# Nanobody design against a Bacillaceae WYL domain protein

An exposed patch of β-strands poses a chemical problem: its hydrophobic side chains lie among polar and charged ones, and a binder must cover the former without stranding the latter away from water. The target here was such a surface on a WYL domain-containing protein from Bacillaceae.

Target sequence: MGYLFRESMDHQKPIQVIYLSKKGEISQRNIIIMKKTATSIIARCLLRGKMRTFRVDQILAASFTSSDYSS

Starting nanobody: DVQLVESGGGSVQAGGSLRLSCAASGKTSNILLMGWFRQAPGKEREGVAAGNRKGTYTYYADSVKGRFTVSLDNAENTVYLQMNSLKPEDTALYYCAALAIISMYGGGISVEWYWGQGTQVTVSS

Backbone model:
């Protein structure tokens, strides 16, 4: 995941994450990571443009996407 | 795909304990999360407990915290639910569930829930 996170931050590459919320809900989101801490990422969600914080230990899977958002 | 087989259900008196087991087979390397849901008559299915494959995160419904413990055995691809201090309100059909990666179109990832047939838990007062 470190490579995916660096590529997203450094090159504005979209990634898809599968995330488990504290309430037990599963979400699938396309994001671009803006900032990373030791335990969290702060990212722009591409569907609505909103910023969200994701805990790294709650990210179940991540992958690069084929996305119209990349140039 | 993933197949799930539950066991360990039964009838107990209030205050008793049961241990549920669920063995996964098939494409088990695609599993990200395993857990338990339940459905009582006339109610919606609700999540009970789950754990991620790495063992770094667990989820419990508020109604079962402190009484139920979920655990995963990655070598056996098996999830367990230890249910202690059982109450009549815990009576339900308990389903094993696994969240797994499936094939993707367009270069992303997708996930789907896989379900067991369910095992009945009945707690009498």
């Amino acid at each position: 995941m470190g490579y995916l996170f660096r590529e997203s931050m450094d090159h504005q590459k979209p990634i898809q994450v599968i995330y488990l919320s504290k309430k037990g809900e599963i979400s699938q989101r396309n994001i671009i990571i803006m900032k990373k801490t030791a335990t969290s990422i702060i990212a722009r969600c591409l569907l609505r443009g909103k910023m969200r914080t994701f805990r790294v230990d709650q990210i179940l899977a991540a992958s690069f996407t084929s996305s119209d958002y990349s140039s | 795909d993933v197949q799930l087989v539950e066991s360990g259900g039964g009838s107990v008196q209030a205050g008793g304990s049961l241990r549920l087991s669920c063995a996964a087979s098939g494409k088990t390397s695609n599993i990200l999360l395993m857990g338990w849901f339940r459905q009582a008559p006339g109610k919606e299915r609700e999540g009970v407990a789950a754990g991620n494959r790495k063992g770094t995160y667990t989820y419990y419904a508020d109604s079962v915290k402190g009484r139920f413990t979920v655990s995963l055995d990655n070598a056996e691809n098996t999830v367990y639910l230890q249910m202690n201090s059982l109450k009549p309100e815990d009576t339900a059909l308990y389903y094993c569930a696994a969240l797994a990666i499936i094939s993707m179109y367009g270069g992303g990832i997708s996930v789907e829930w896989y379900w067991g047939q369910g095992t009945q838990v009945t707690v009498s007062s």

Nobody measured binding; every structure and outcome below was computed. Numbering runs sequentially along each chain rather than following an antibody scheme. Each round made swaps in the template, the best nanobody so far. Nanobody positions 32–33 lay in CDR1, 52–59 in CDR2 and 99–113 in CDR3.

## 1. Positions 56 and 57

Swapping threonine 56 to tyrosine and tyrosine 57 to methionine made essentially no difference to predicted engagement, so the template stayed. Tyr56 packed against target Asp57. Met57 kept target Leu20 and Gln58 and added Leu60, but lost a hydrogen bond to the Ser21 backbone. Gains and losses may have cancelled.

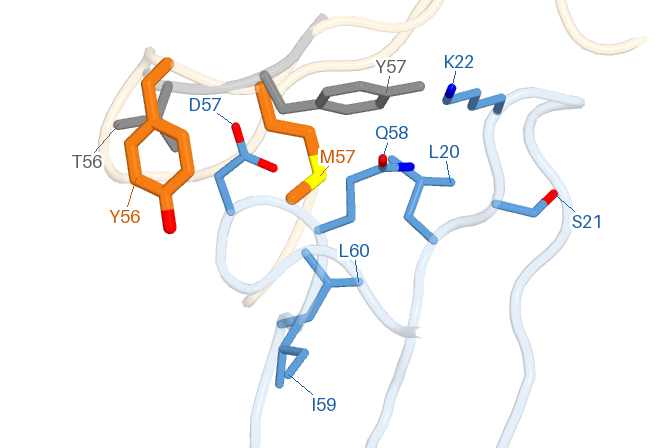
Swaps to Tyr56 and Met57 near target Leu20, Asp57 and Gln58, with old side chains gray, new ones orange and target residues blue. Dashes in these pictures mark polar contacts in a single prediction; a bond that most other predictions lack is treated as absent in the text.

## 2. Positions 52 and 111

The predicted effect of asparagine 52 to histidine and valine 111 to proline was weaker binding. The variant could not be placed reliably. Val111 had rested on target Ile18, and proline, which restricts the backbone, may have disturbed that fit.

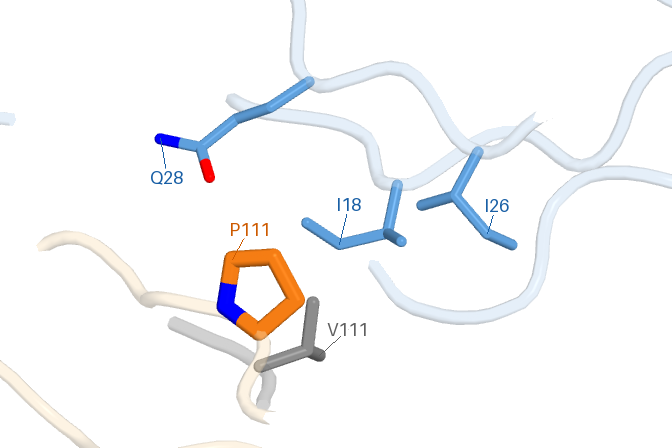
Valine 111 to proline beside target Ile18, Ile26 and Gln28.

## 3. Positions 99, 107 and 110

Leucine 99 to arginine, glycine 107 to aspartate and serine 110 to aspartate weakened predicted affinity. No dependable pose emerged. Of three new charges, one replaced the leucine covering target Ile26, plausibly a poor trade against a hydrocarbon side chain.

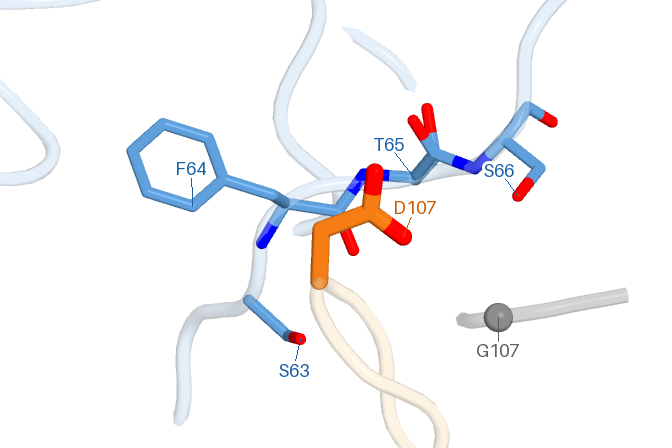
Glycine 107 to aspartate, overlaid on the template's pose near target Ser63 to Ser66.

## 4. Positions 32 and 109

With leucine 32 to isoleucine and isoleucine 109 to methionine, predicted affinity improved greatly, and this became the template. Ile32 kept target Leu60 and Ala61 and added Ile18. Met109 retained its backbone hydrogen bond to target Gln16 and its packing on Ile18 and Ala61 to Ser63, and now also lay against Gln16.

Nanobody Leu33 gained target Leu60, while Tyr57 gained target Asp57 and lost its Ser21 bond. Both swaps changed shape without adding polarity, suggesting a closer fit over the hydrophobic strands, though neither was tested alone.

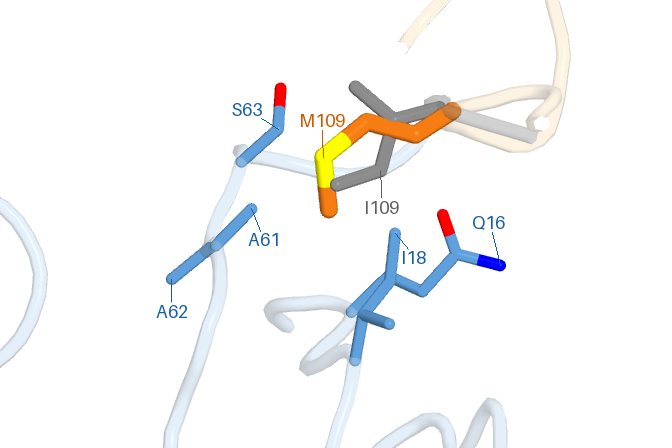
Isoleucine 109 to methionine among target Gln16, Ile18 and Ala61 to Ser63.

## 5. Positions 103, 106, 107 and 110

The modeled complex suggested that serine 103 to glycine, glycines 106 and 107 to tyrosine, and serine 110 to asparagine loosened binding greatly. Tyr106 gained packing on target Thr65 and Ser66, but Tyr107 made only glancing contacts. The backbone bond to target Gln16 shifted from Met109 to Gly108, hinting that the rings displaced the loop.

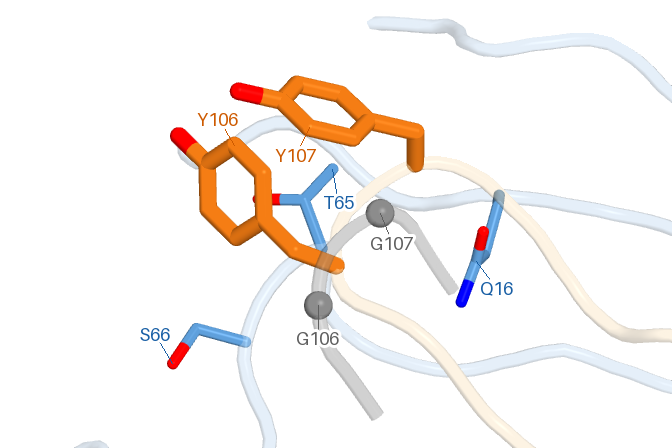
Glycines 106 and 107 to tyrosine near target Gln16, Thr65 and Ser66.

## 6. Positions 52 and 57

Asparagine 52 to lysine and tyrosine 57 to glutamate brought a large loss in predicted engagement. Lys52 added contacts with target Ile59 and Leu60, but Glu57 gave up target Leu20 and Gln58 and sat close to the like-charged Asp57. Nanobody Leu33 also left Leu20. Repulsion and lost packing probably outweighed the gains.

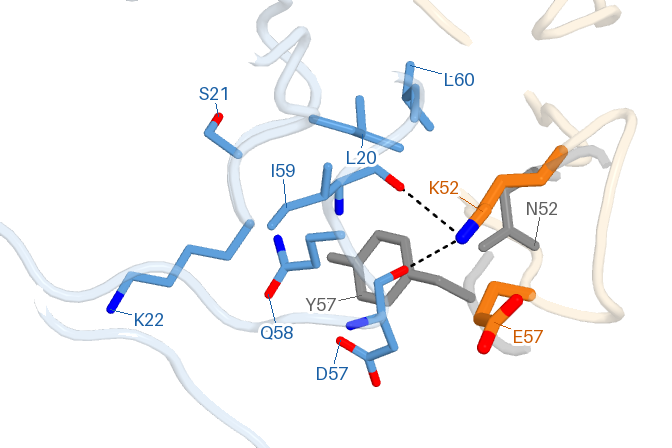
Swaps to Lys52 and Glu57 near target Leu20 and Asp57 to Leu60.

## 7. Positions 32 and 57

Isoleucine 32 to threonine and tyrosine 57 to arginine were predicted to make binding much weaker. The pose became uncertain. Arginine might have complemented target Asp57, but the pair removed a ring from target Leu20 and put a hydroxyl where Ile32 had met target Ile18, Leu60 and Ala61.

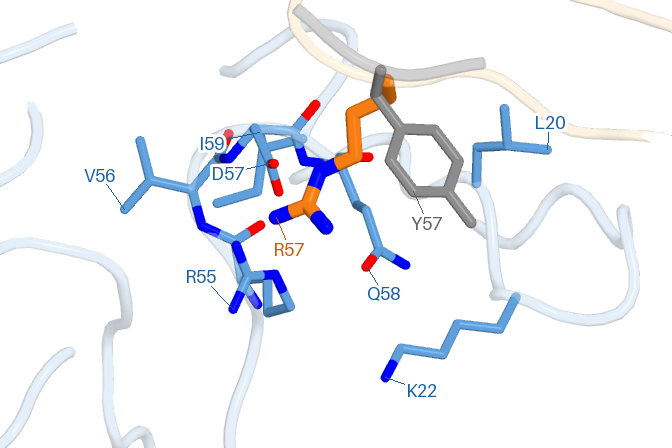
Tyrosine 57 to arginine, overlaid on the template's pose near target Leu20, Lys22 and Asp57.

## 8. Positions 33, 59, 101 and 111

Leucine 33 to valine, tyrosine 59 to glutamate, isoleucine 101 to lysine and valine 111 to histidine sharply weakened predicted affinity. No reliable complex was obtained. Leu33 had covered target Leu20 and Leu60, and Tyr59 target Lys23 and Gly24; shortening one and charging the other may have undermined both patches.

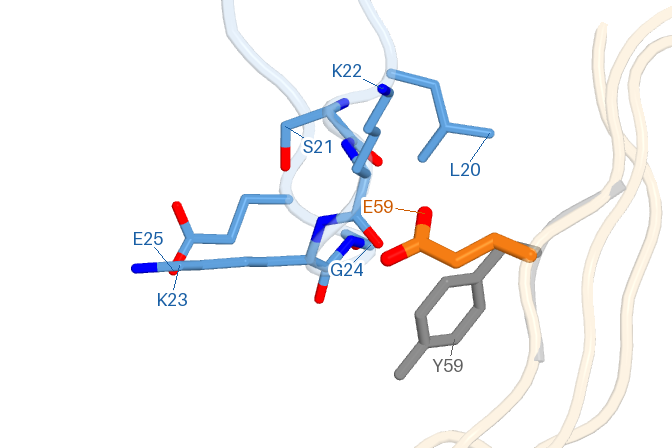
Tyrosine 59 to glutamate, overlaid on the template's pose near target Leu20 to Glu25.

## 9. Positions 52, 54 and 106

With asparagine 52 to proline, lysine 54 to arginine and glycine 106 to arginine, predicted affinity improved, giving a new template. Arg106 formed a backbone-to-backbone hydrogen bond with target Ser66, as glycine had in the starting design. Pro52 lost a bond to the target Asp57 backbone, Arg54 made no lasting contact, and Leu33 left target Leu20. The contacts did not clearly explain the gain.

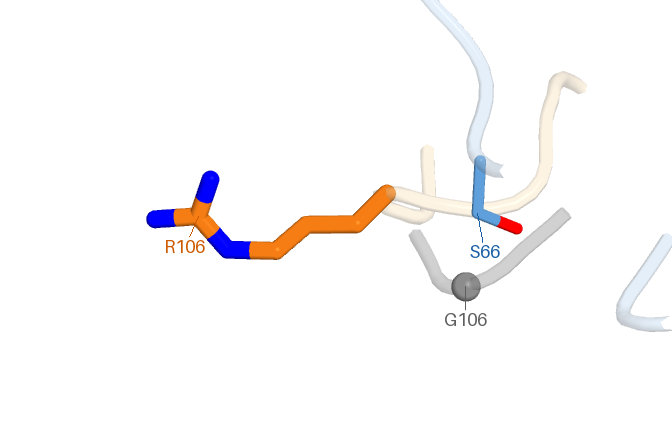
Glycine 106 to arginine beside target Ser66.

## 10. Positions 57, 59 and 108

Modeling suggested that tyrosine 57 to tryptophan, tyrosine 59 to lysine and glycine 108 to glutamine loosened binding considerably. Trp57 kept the same partners, and Gln108 hydrogen-bonded to target Gln16 and Asn30. Lys59 bonded to the target Lys22 backbone but stopped packing on Lys22 and Lys23, while Gly107 lost a bond to target Thr65. Exposed hydrogen bonds compete with water and may not have repaid the lost packing.

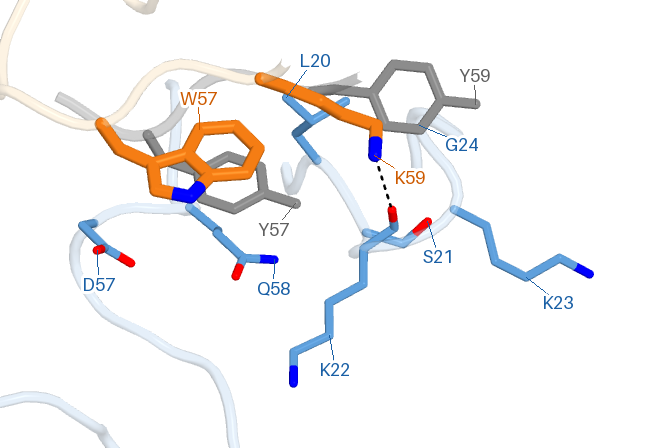
Swaps to Trp57 and Lys59 near target Leu20 to Gly24, Asp57 and Gln58.

## 11. Positions 57, 99, 106 and 108

Tyrosine 57 to phenylalanine, leucine 99 to histidine, arginine 106 to isoleucine and glycine 108 to serine caused a large drop in predicted engagement. Phe57 kept its partners and added target Lys22, and His99 still met target Ile26. However, Ile106 and Gly107 lost backbone bonds to target Ser66 and Thr65 respectively, possibly unmooring CDR3.

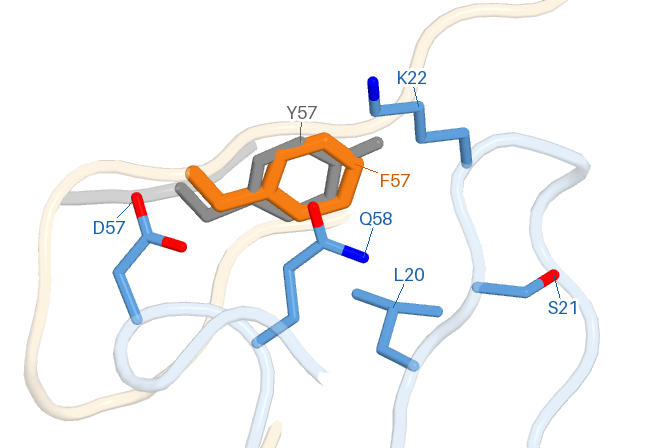
Tyrosine 57 to phenylalanine near target Leu20, Lys22, Asp57 and Gln58.

## 12. Positions 104, 105, 110 and 111

Methionine 104 to tyrosine, tyrosine 105 to threonine, serine 110 to asparagine and valine 111 to isoleucine were predicted to give stronger binding, and all four entered the template. Tyr104 and Ile111 turned glancing contacts into packing, on target Ser63 and on target Ile18 and Gln28 respectively. Isoleucine's extra carbon plausibly filled a gap. Positions 105 and 110 stayed clear of the target.

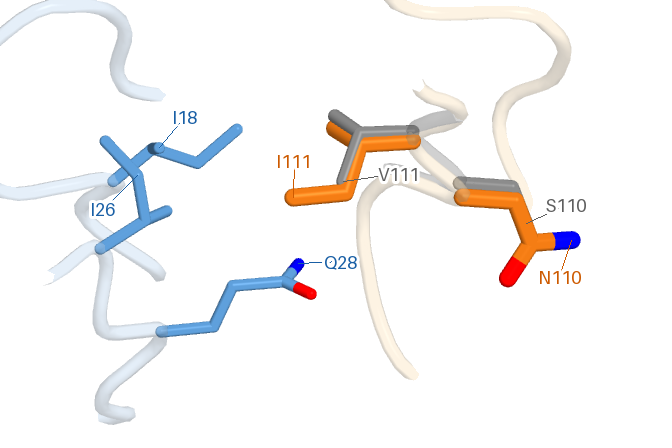
Swaps to Asn110 and Ile111 near target Ile18, Ile26 and Gln28.

## 13. Positions 33 and 106

Leucine 33 to methionine and arginine 106 to valine weakened predicted affinity. Yet Met33 added target Leu20 and Ile26 to its Leu60 contact, and Val106 kept the bond to target Ser66 and gained one to Thr65. The contacts left this loss unexplained.

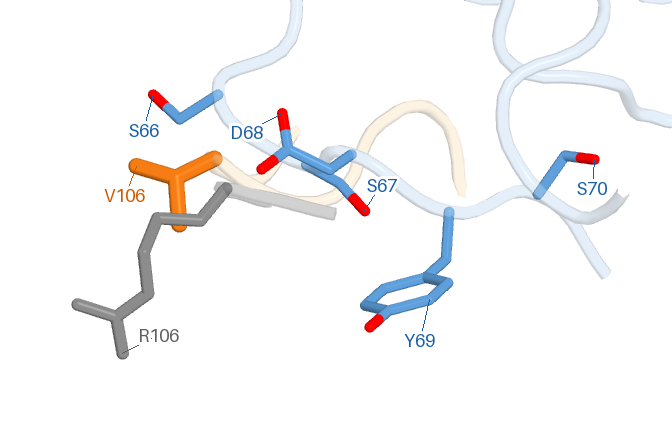
Arginine 106 to valine near target Ser66 to Ser70.

## 14. Positions 59, 99 and 107

With tyrosine 59 to isoleucine, leucine 99 to tyrosine and glycine 107 to glutamine, predicted affinity diminished. Tyr99 stayed on target Ile26 and Gln107 added a backbone bond to target Thr65, but Ile59 lost target Lys23. A flat ring may cover that stretch better than a branched chain.

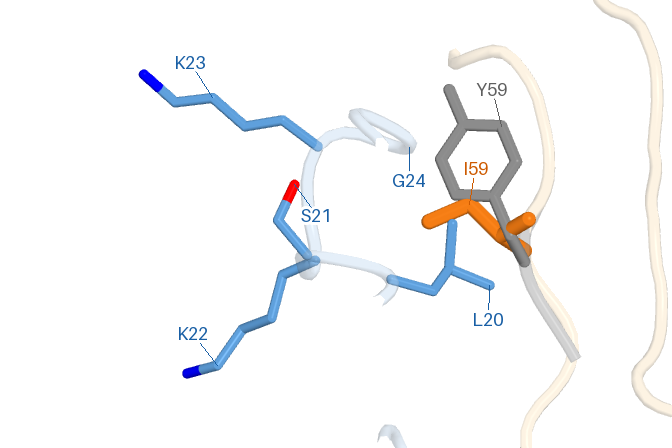
Tyrosine 59 to isoleucine beside target Leu20 to Gly24.

## 15. Positions 52, 104, 105 and 106

In the model, reverting proline 52 to asparagine, tyrosine 104 to methionine, threonine 105 to tyrosine and arginine 106 to glycine left binding about the same, so the template stayed. Packing on target Ser63 faded and bonds to target Ser66 and Gln16 disappeared, while CDR2 gained bonds to the backbone of target Val56, Asp57 and Ile59. The loops seemingly compensated for each other, and the four replaced side chains appeared dispensable as a set.

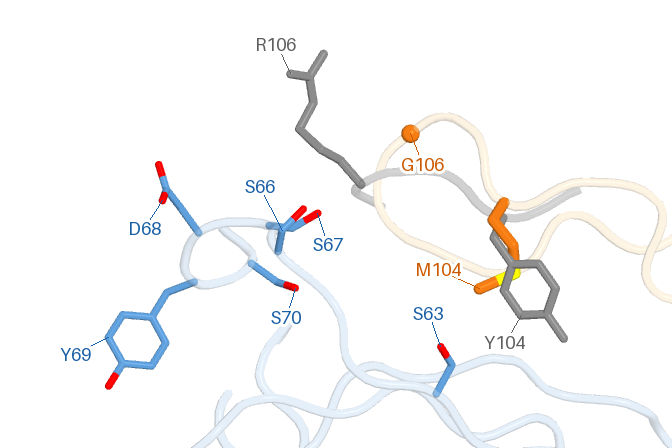
Swaps to Met104 and Gly106 near target Ser63 and Ser66 to Ser70.

## 16. Positions 33 and 57

Leucine 33 to methionine and tyrosine 57 to threonine produced a large loss in predicted engagement. Met33 made the same contacts as in round 13. Thr57 hydrogen-bonded to target Asp57 but no longer reached Leu20 or Lys22, and Tyr59 lost target Lys22 too. The steeper decline suggested that position 57 needed reach more than hydrogen bonds.

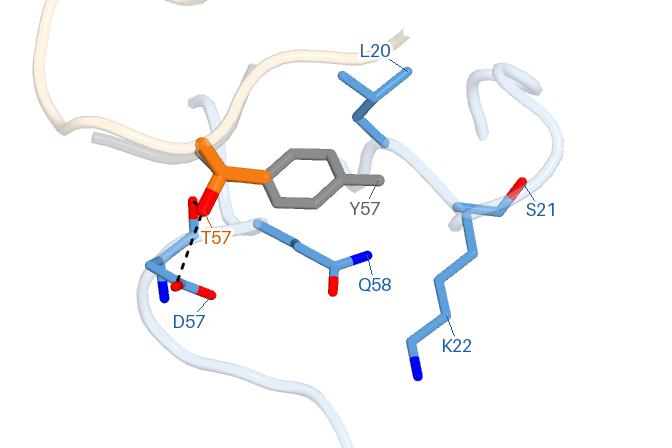
Tyrosine 57 to threonine near target Leu20, Lys22, Asp57 and Gln58.

## 17. Positions 33, 57, 59 and 99

Leucine 33 to phenylalanine, tyrosine 57 to lysine, tyrosine 59 to histidine and leucine 99 to alanine were expected to make binding far weaker. The variant found no trustworthy pose. Four side chains that had packed on target Leu60, Leu20, Lys22 to Gly24 and Ile26 changed together, so none could be singled out.

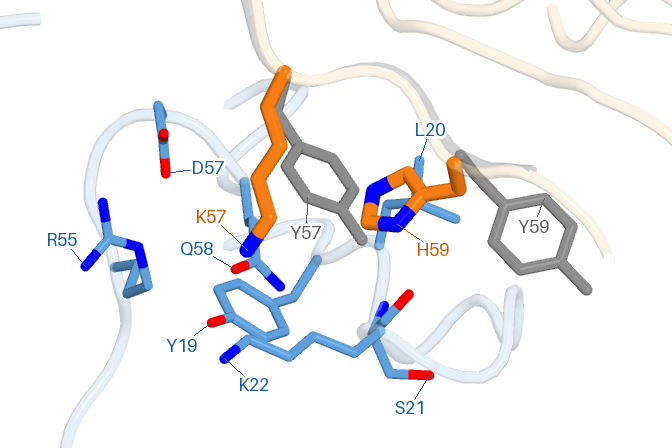
Swaps to Lys57 and His59, overlaid on the template's pose near target Leu20, Lys22 and Asp57.

## 18. Positions 32 and 59

Isoleucine 32 to valine and tyrosine 59 to arginine weakened predicted affinity. Arg59 preserved the packing and added bonds to the backbone of target Lys22 and Lys23, though it put positive charge beside both. The shorter Val32 lost target Ile18 and Ala61, which was perhaps only partly offset by nanobody Ile101 reaching Ile18.

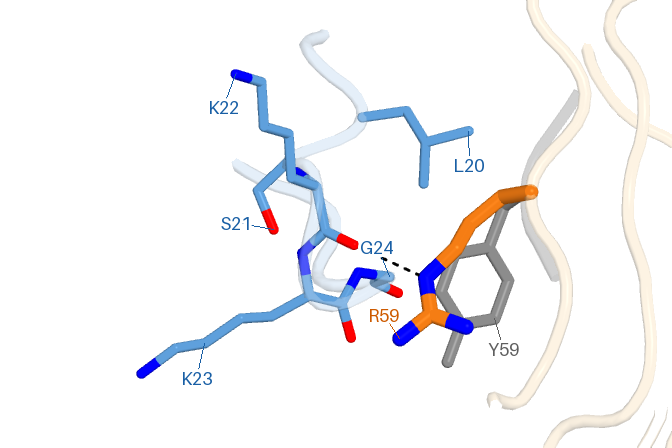
Tyrosine 59 to arginine beside target Leu20 to Gly24.

## What the predictions favored

The best design combined the swaps of rounds 4, 9 and 12, with a confidently modeled interface and far better predicted binding than the start.

Final nanobody: DVQLVESGGGSVQAGGSLRLSCAASGKTSNIILMGWFRQAPGKEREGVAAGPRRGTYTYYADSVKGRFTVSLDNAENTVYLQMNSLKPEDTALYYCAALAIISYTRGGMNIEWYWGQGTQVTVSS

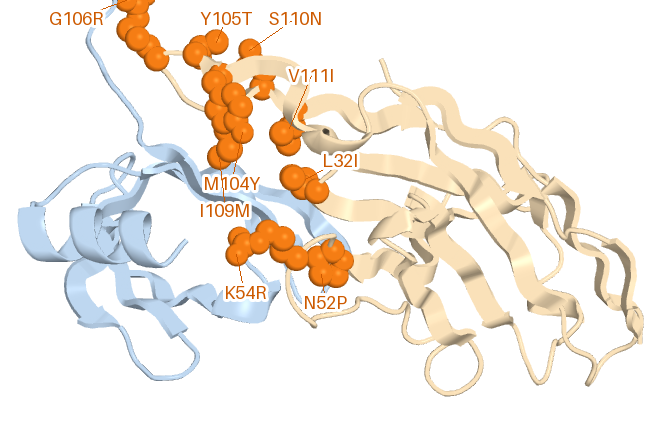
The final complex, with the target pale blue, the nanobody pale orange and side chains differing from the start as orange spheres.

The predictions favored well-fitted nonpolar side chains over the target's strands: nanobody Ile32 on Ile18, Leu60 and Ala61; Met109 across Gln16, Ile18 and Ala61 to Ser63; Ile111 on Ile18 and Gln28; Leu33 on Leu60; and Leu99 on Ile26.

In CDR2, they favored Tyr57 spanning target Leu20, Lys22, Asp57 and Gln58, and Tyr59 along target Lys22 to Gly24. Methionine at 57 was tolerated in one early pairing. CDR3 supplied backbone hydrogen bonds to target Gln16, Gln28 and Ser66, and did best with glycine at 107 and 108.

They disfavored shortening or charging the packing residues, especially placing an acid beside target Asp57 or trading packing for exposed hydrogen bonds. Because swaps always came in groups, these preferences remained inferences.